Reading a nanobody interface, one variant at a time

The starting design is a 123-residue nanobody that sits against its target through CDR2 and CDR3. The target is the sigma 54 modulation protein / S30EA ribosomal protein from Tepidiphilus.

Target sequence: MKLELVCEGQTCHEIDKEELANRFSGAIRRFRDRVTWARVKLVDVRDETGAWAKRCVVQMRLRQRPQVVFAVTERVAQLAVERAVKRVQRVLERRFARPQTMPLPA

Starting nanobody: EVQLVESGGGLVQPGGSLTLSCAASGFTFSDSVMAWYRQAPGKKRELVAYILPSGFIKYMDSVKGRFTISRDNAKNSVYLQMNSLRAEDTAVYYCAKLASRGTDNPAASRDYWGQGTLVTVSS

The predicted pose of the binder on its target:
């Protein structure tokens, strides 16, 4: 499994890239044989009111499943990252864990 | 009816200390992202520090080591301890509940602000 980190603008200078990588690697660890590649991109964006926000875009290529792409936008980078990490965990568990209680698509 | 009420501002000499308090009501405080912002005359409002429900804390560089943000979930309060104050810290300080898009809380889609409390650092 490869994890690629991309950040742009001032967000790059405001985050700990090593900690970010560790959080996402931890979230994927139980399913690392099922995730072939992942990219996490963190960027500054403007919201609908013109205020600055942080967007964390996650892309994961999965073995024998459609890829997962989502974004989390929050006022501060750490919250965007924490919410994105939780969503990675939830998506992977839904796709790959606990087959007895969650029958999934044939 | 989200309410944020700041207190603790005042006049202080350079090198002095102040503690700001913010009492919150009208939302589940323990799930909220709380922050302090400040606005000096003629300048835009800027983030000073924030604290997440997880306990993660971030400071702007110019206050790091001098200011401490904390929260008390039992009292629905957030604090800003300001030490080694400088003239450039003079501003109106605002408590904020920051928007969060990952909840079903009706108030989560927008930021909420207190009235502000003035801090003046002058010799």
């Amino acid at each position: 499994m490869k994890l690629e980190l991309v950040c742009e603008g001032q967000t790059c200078h405001e985050i700990d890239k090593e900690e970010l990588a560790n959080r996402f690697s931890g979230a994927i660890r139980r399913f690392r044989d099922r995730v072939t590649w992942a990219r996490v991109k963190l960027v500054d964006v403007r919201d609908e009111t013109g205020a600055w926000a942080k967007r964390c875009v996650v892309q994961m290529r999965l073995r024998q499943r459609p890829q997962v792409v989502f974004a989390v936008t929050e006022r501060v980078a750490q919250l965007a990252v924490e919410r994105a990490v939780k969503r990675v965990q939830r998506v992977l568990e839904r796709r790959f864990a606990r087959p007895q209680t969650m029958p999934l698509p044939a | 009816e989200v309410q944020l009420v700041e207190s603790g501002g005042g006049l202080v000499q350079p090198g002095g200390s102040l503690t700001l308090s913010c009492a919150a009501s009208g939302f589940t405080f323990s799930d909220s992202v709380m922050a302090w912002y400040r606005q000096a005359p003629g300048k835009k409002r800027e983030l000073v520090a924030y604290i997440l429900p997880s306990g993660f804390i971030k400071y702007m560089d110019s206050v790091k080591g001098r200011f401490t943000i904390s929260r008390d979930n039992a009292k629905n309060s957030v604090y800003l301890q300001m030490n080694s104050l400088r003239a450039e810290d003079t501003a109106v300080y605002y408590c904020a509940k920051l928007a969060s898009r990952g909840t079903d809380n009706p108030a989560a889609s927008r930021d909420y602000w207190g009235q502000g409390t003035l801090v003046t650092v002058s010799s």

Numbering runs sequentially along each chain, with no antibody scheme. The structures here are computed predictions, and so are the effects on binding; nothing is measured.

In the binder's CDR2, Y50, L52 and F56 gather around Q78 on a target helix, while S54 hydrogen bonds to target E82 and K58 to the backbone of target E14. In CDR3, L98 and D111 meet target R75, S100 hydrogen bonds to target R83, and R101 lies along the target strand at T73 and E74. Each variant is built on the best design so far, the baseline, and compared with it.

1. Q: What does K58R do in CDR2? A: Predicted binding is essentially unchanged. Arginine keeps the lysine's hydrogen bond to the backbone of target E14 and also rests against that residue. The two long, positive side chains seem to do much the same job, and K58 stays.

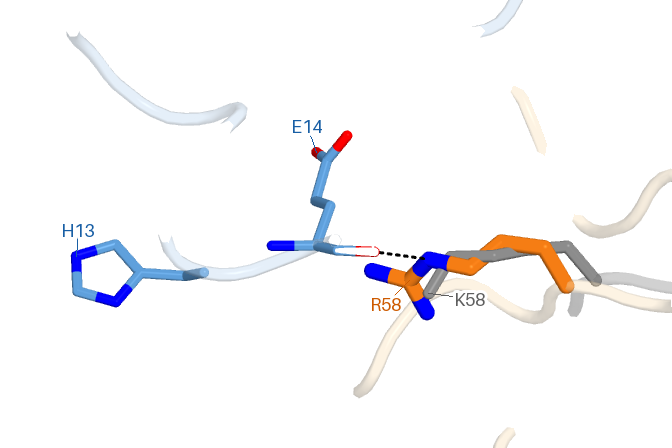
K58R beside target H13 and E14, with the old side chain in gray, the new one in orange and target residues in blue. Throughout, dashed lines are the polar contacts of just the one model drawn; the text goes by what most predictions agree on, which may be fewer bonds.

2. Q: How does F56N, an aromatic ring exchanged for a small amide, fare in CDR2? A: It ranks about level with the baseline. Phenylalanine leans on target Q78, whereas asparagine hydrogen bonds to it. One kind of contact apparently substitutes for the other, and the mutation is not kept.

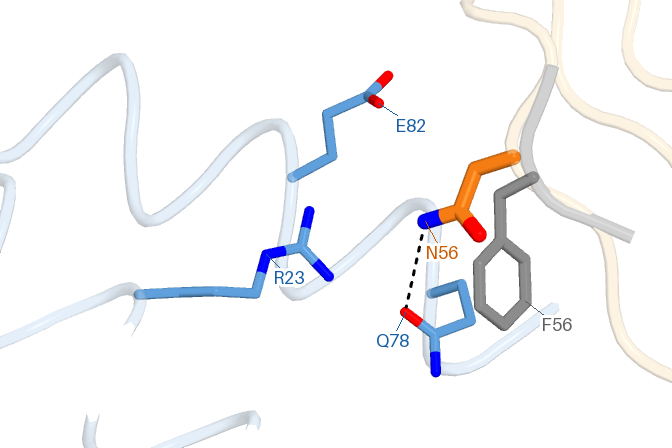
F56N with target R23, Q78 and E82.

3. Q: What about T103Q in CDR3? A: No real change in affinity is expected. Threonine only grazes target R83, and glutamine makes no lasting contact with the target, so there is probably little at stake in this swap. The baseline stands.

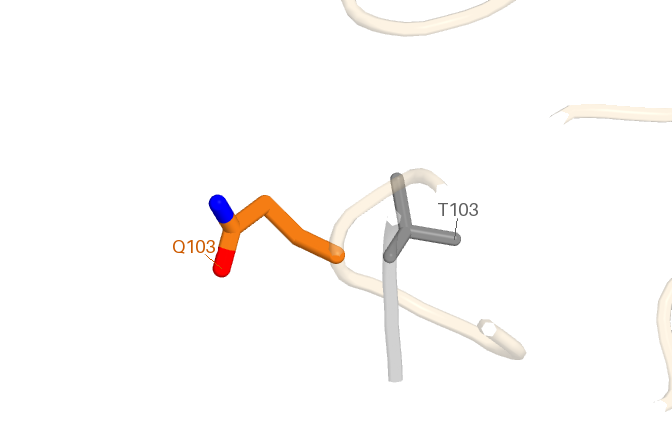
T103Q, with the old binder laid onto the new pose and no target residue near enough to draw.

4. Q: What follows from D111V in CDR3? A: It is predicted to impair binding. Aspartate forms a salt bridge with target R75, which uncharged valine cannot do. The variant has no reliable modelled position on the target, so the lost charge pair is a likely explanation, though an unconfirmed one. D111 remains.

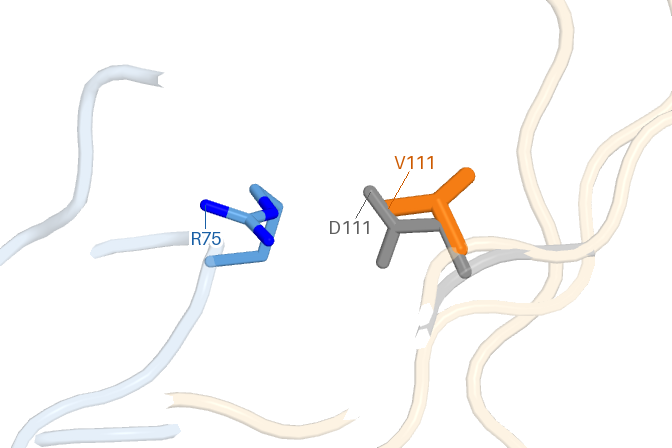
D111V near target R75, with the variant laid onto the earlier design's pose.

5. Q: How do K58Y in CDR2 and S109R in CDR3 perform together? A: Predicted binding is stronger. Tyrosine lies against target E14 in place of the lysine's backbone hydrogen bond. Binder Y50 now also touches E14 and hydrogen bonds to it, and binder R101 gains packing against target E74. Position 109 has no consistent target contact before or after. The contacts point toward position 58, but this variant cannot separate the two mutations. Both enter the baseline.

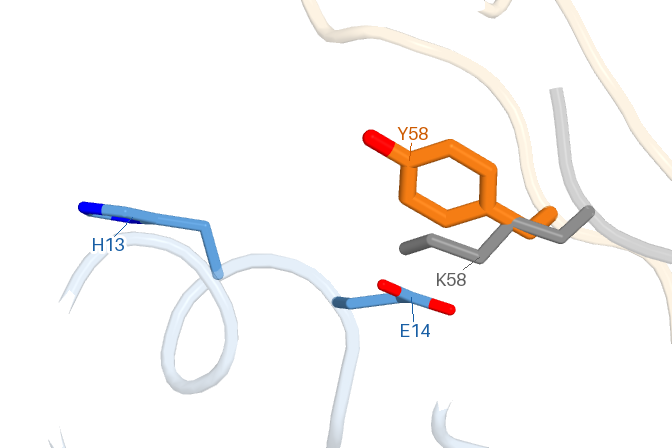
K58Y with target H13 and E14.

6. Q: What happens when F56A trims a CDR2 ring to a methyl group? A: The mutation is expected to enhance affinity. Packing on target Q78 disappears, and alanine just brushes target E82. Elsewhere, the binder's framework residue Y37 gains a hydrogen bond to target R75. A very small side chain may let the nanobody settle differently, something asparagine does not appear to achieve on the earlier baseline. F56A is carried forward.

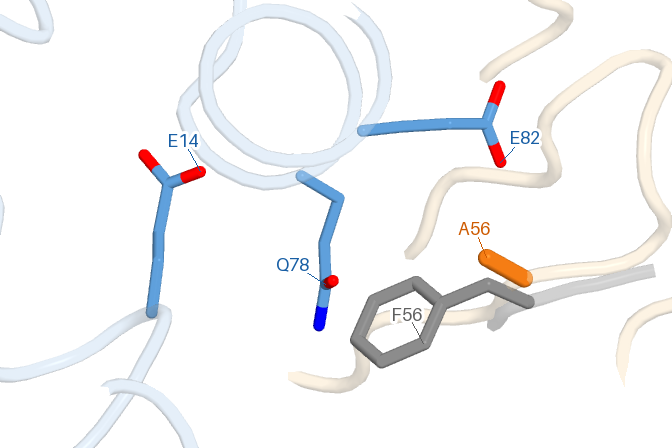
F56A with target E14, Q78 and E82.

7. Q: What is the effect of Y50I in CDR2? A: The variant ranks far worse. Tyrosine nestles against target E14, V76 and Q78, hydrogen bonding to E14 and the Q78 backbone. With isoleucine, the complex cannot be modelled with confidence. A shorter, purely nonpolar side chain presumably cannot supply that mix of packing and polar bonds. Y50 stays.

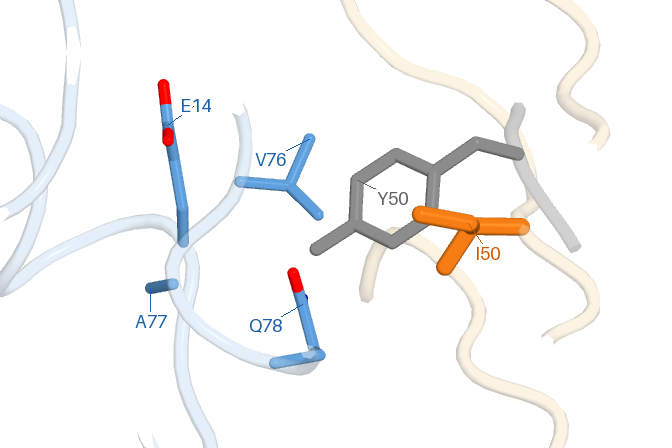
Y50I among target E14, V76, A77 and Q78.

8. Q: What do the neighboring CDR3 mutations L98F and A99P do? A: They are expected to reduce affinity sharply. In the baseline, leucine rests on target R75 and alanine lightly touches target E74 and R75. The variant yields no trustworthy arrangement. The ring might crowd R75, or proline might distort the loop, but the blame cannot be assigned. Neither is kept.

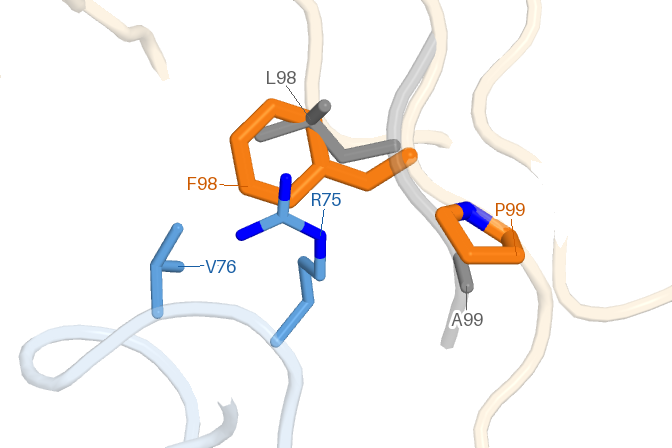
L98F and A99P near target R75 and V76, with the variant overlaid on the earlier design's pose.

9. Q: What if Y58K restores the lysine while S100T changes CDR3? A: Predicted binding is much weaker. Lysine touches target E14 and bonds to its backbone again, but binder Y50 loses both its packing and its hydrogen bond there. Threonine rests on target L79 and gives up the serine's bond to target R83. The link from binder Y37 to target R75 also goes. The baseline is retained.

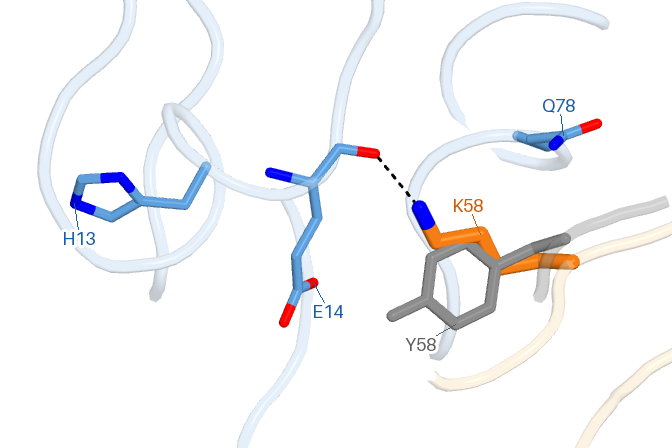
Y58K with target H13, E14 and Q78.

10. Q: And S100T alone? A: It ranks about the same as the baseline, so serine stays. Threonine again trades the hydrogen bond to target R83 for packing on target L79, apparently an even exchange. This suggests that the previous drop comes from Y58K, alone or in combination with threonine, and that Y58 helps binder Y50 engage target E14.

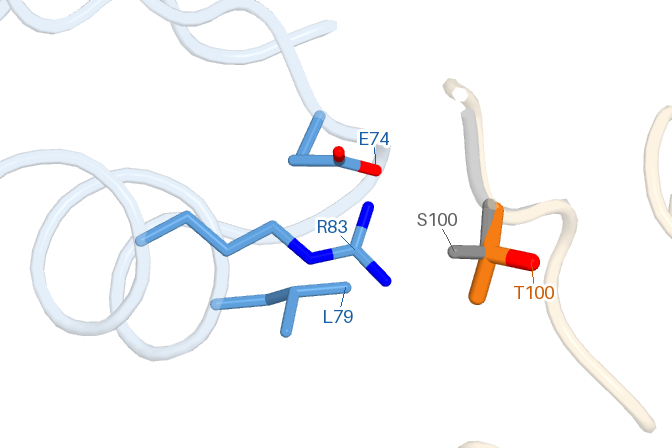
S100T with target E74, L79 and R83.

11. Q: How does S100N compare? A: It is predicted to improve binding. Serine hydrogen bonds to target R83, and asparagine keeps that bond while also lying against target L79. Its amide seems to have the reach and polarity to make both contacts, where serine and threonine each make one. N100 joins the baseline.

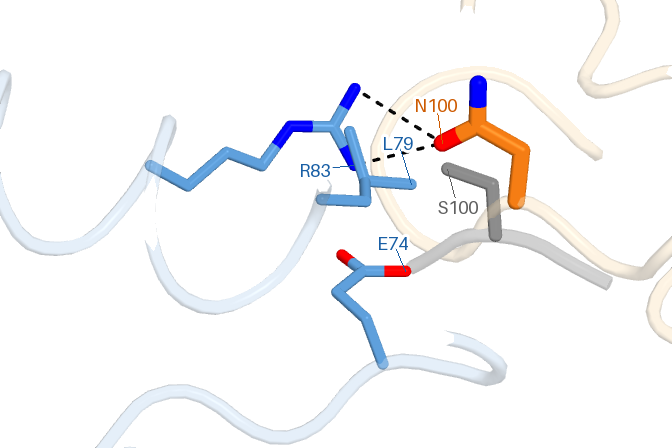
S100N with target E74, L79 and R83.

12. Q: What comes of Y50F, which removes a hydroxyl group? A: It is expected to hurt binding badly. Phenylalanine retains a ring that could cover target V76 and Q78, but its side chain cannot make the tyrosine's hydrogen bonds to target E14 and the Q78 backbone. No dependable placement emerges for the variant. Since only the hydroxyl differs, those bonds look central, and tyrosine remains.

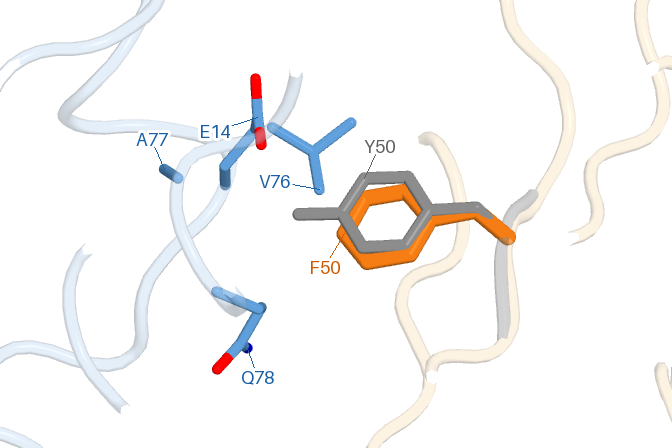
Y50F near target E14, V76, A77 and Q78, with the variant laid onto the earlier design's pose.

13. Q: Where does R101N in CDR3 land? A: It ranks worse. In the current baseline, arginine forms salt bridges with target D47 and E48, and it holds target E74 through packing and a backbone hydrogen bond. Asparagine preserves the E74 contacts and adds a bond to the backbone of target T73, but loses both salt bridges. The missing charge probably outweighs the new bond, and R101 stays.

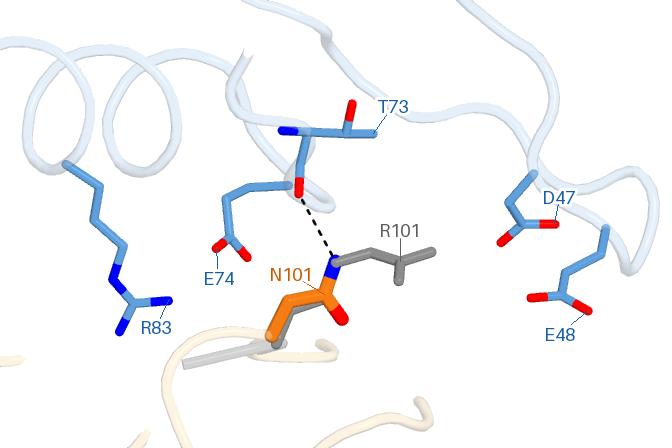
R101N with target D47, E48, T73, E74 and R83.

14. Q: What do two tryptophans, Y50W and A99W, bring? A: The pair is expected to reduce affinity. W50 touches and hydrogen bonds to target Q78 but lacks the tyrosine's contacts with target E14 and V76. Where alanine only skims target R75, W99 spreads across target A51, A53, E74 and R75. Binder Y58 shifts its packing from target E14 to Q78, binder R101 shifts from target E74 to T73, and binder R109 gains a salt bridge with target D47. Letting go of E14 may cost more than the new contacts return, though neither mutation is tested alone. Both are dropped.

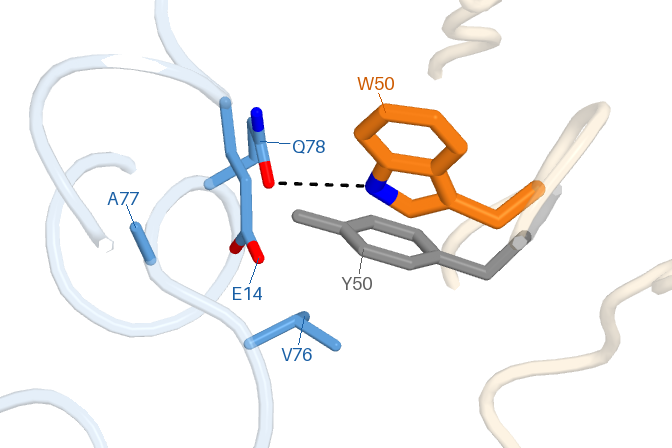
Y50W with target E14, V76, A77 and Q78.

15. Q: How does L98E, a negative charge beside target R75, turn out? A: Predicted binding is far weaker. Leucine lies against R75, while the glutamate variant cannot be placed with any certainty. An arginine offers a hydrocarbon stem as well as a charge, and binder D111 already pairs with that charge, so this spot may call for nonpolar packing. L98 is kept.

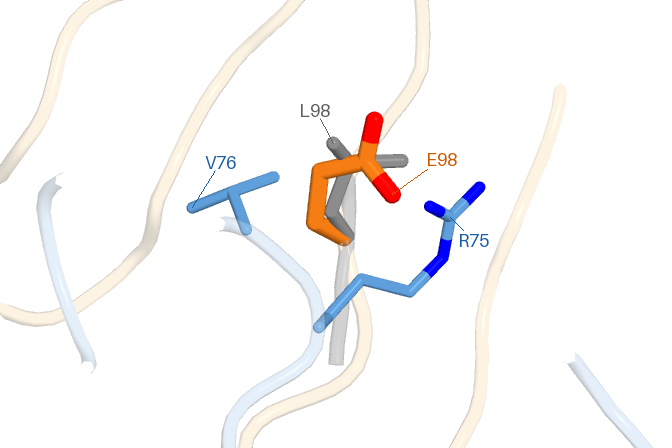
L98E near target R75 and V76, with the variant overlaid on the earlier design's pose.

16. Q: What does glutamine do in R101Q? A: It is predicted to impair binding. Glutamine touches target T73 and E74 and keeps the backbone hydrogen bond to E74, but the arginine's salt bridges to target D47 and E48 are gone. Two neutral amides of different lengths now share this loss, which supports a role for the positive charge. Arginine remains.

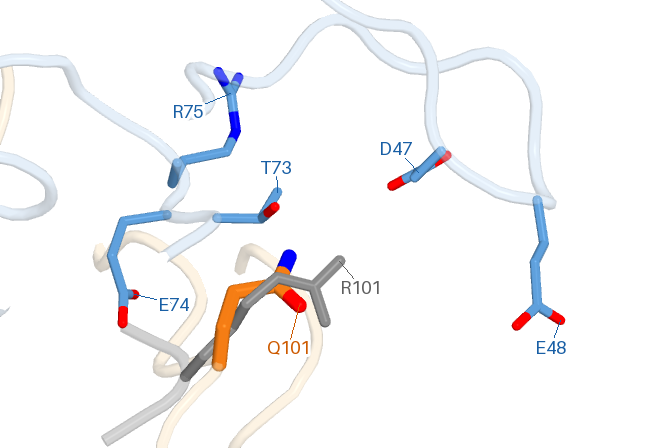
R101Q with target D47, E48, T73, E74 and R75.

17. Q: What happens when N100G removes the side chain? A: The change is expected to hurt. Glycine has no stable target contact, so the packing on target L79 and the bond to target R83 both vanish. Binder R101 also loses its backbone hydrogen bond to target E74 while picking up contact with T73, perhaps because the loop is looser. N100 stays.

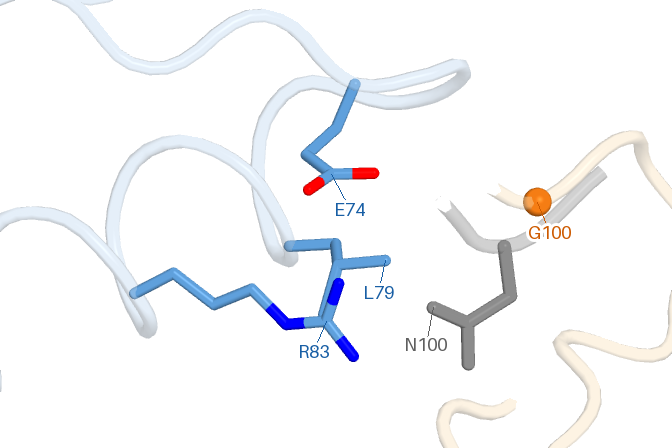
N100G with target E74, L79 and R83.

18. Q: How do V33A in CDR1 and L52R in CDR2 fare as a pair? A: They rank far worse. Valine makes only glancing contact with target V76 and L79, while leucine sits against target Q78 and L79. The variant's position on the target is too uncertain to read contacts from. A long, charged arginine may suit the leucine's site poorly, but the smaller residue at 33 could contribute too. Neither is adopted.

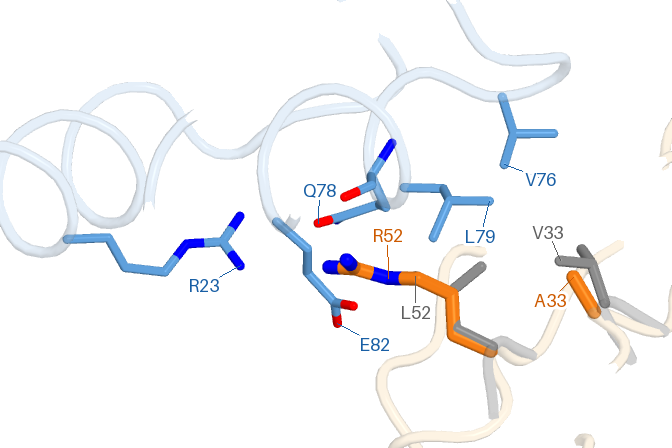
L52R and V33A near target R23, V76, Q78, L79 and E82, with the variant laid onto the earlier design's pose.

The best design overall is variant 11, which carries F56A, K58Y, S100N and S109R. It ranks far better than the start, and its interface is predicted with confidence.

Final nanobody: EVQLVESGGGLVQPGGSLTLSCAASGFTFSDSVMAWYRQAPGKKRELVAYILPSGAIYYMDSVKGRFTISRDNAKNSVYLQMNSLRAEDTAVYYCAKLANRGTDNPAARRDYWGQGTLVTVSS

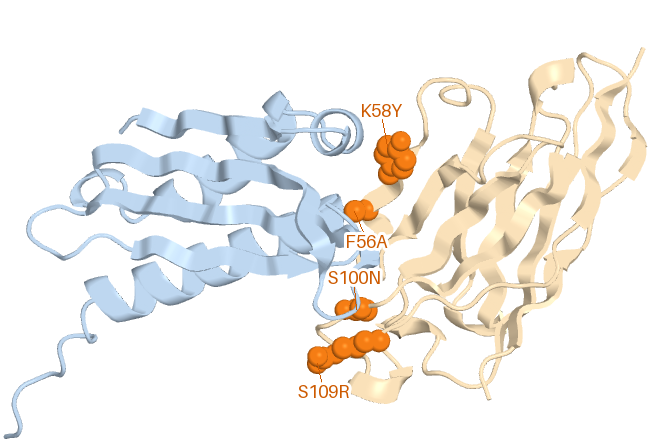
The whole final complex, with the target in pale blue, the binder in pale orange and the side chains that differ from the start as orange spheres.

For this target, the predictions favor a CDR2 built around tyrosine at position 50, whose ring and hydroxyl together engage target E14, V76 and Q78. A second tyrosine at 58 appears to support the E14 contact, and alanine is preferred over phenylalanine at 56. Binder L52 and S54 line the target helix, with leucine on Q78 and L79 and serine bonded to E82, although neither is tested alone.

In CDR3, they favor meeting target R75 with both a nonpolar leucine at 98 and an acidic residue at 111, joined by a hydrogen bond from framework Y37. Position 100 does best with asparagine, which reaches both target L79 and R83, and position 101 with arginine, which pairs with target D47 and E48. Binder R109 has no demonstrated benefit of its own.

The predictions disfavor losing the hydroxyl at binder position 50, neutralizing 101 or 111, placing an acid at 98 and using glycine at 100. The pairs L98F with A99P, Y58K with S100T, Y50W with A99W and V33A with L52R are also expected to weaken binding.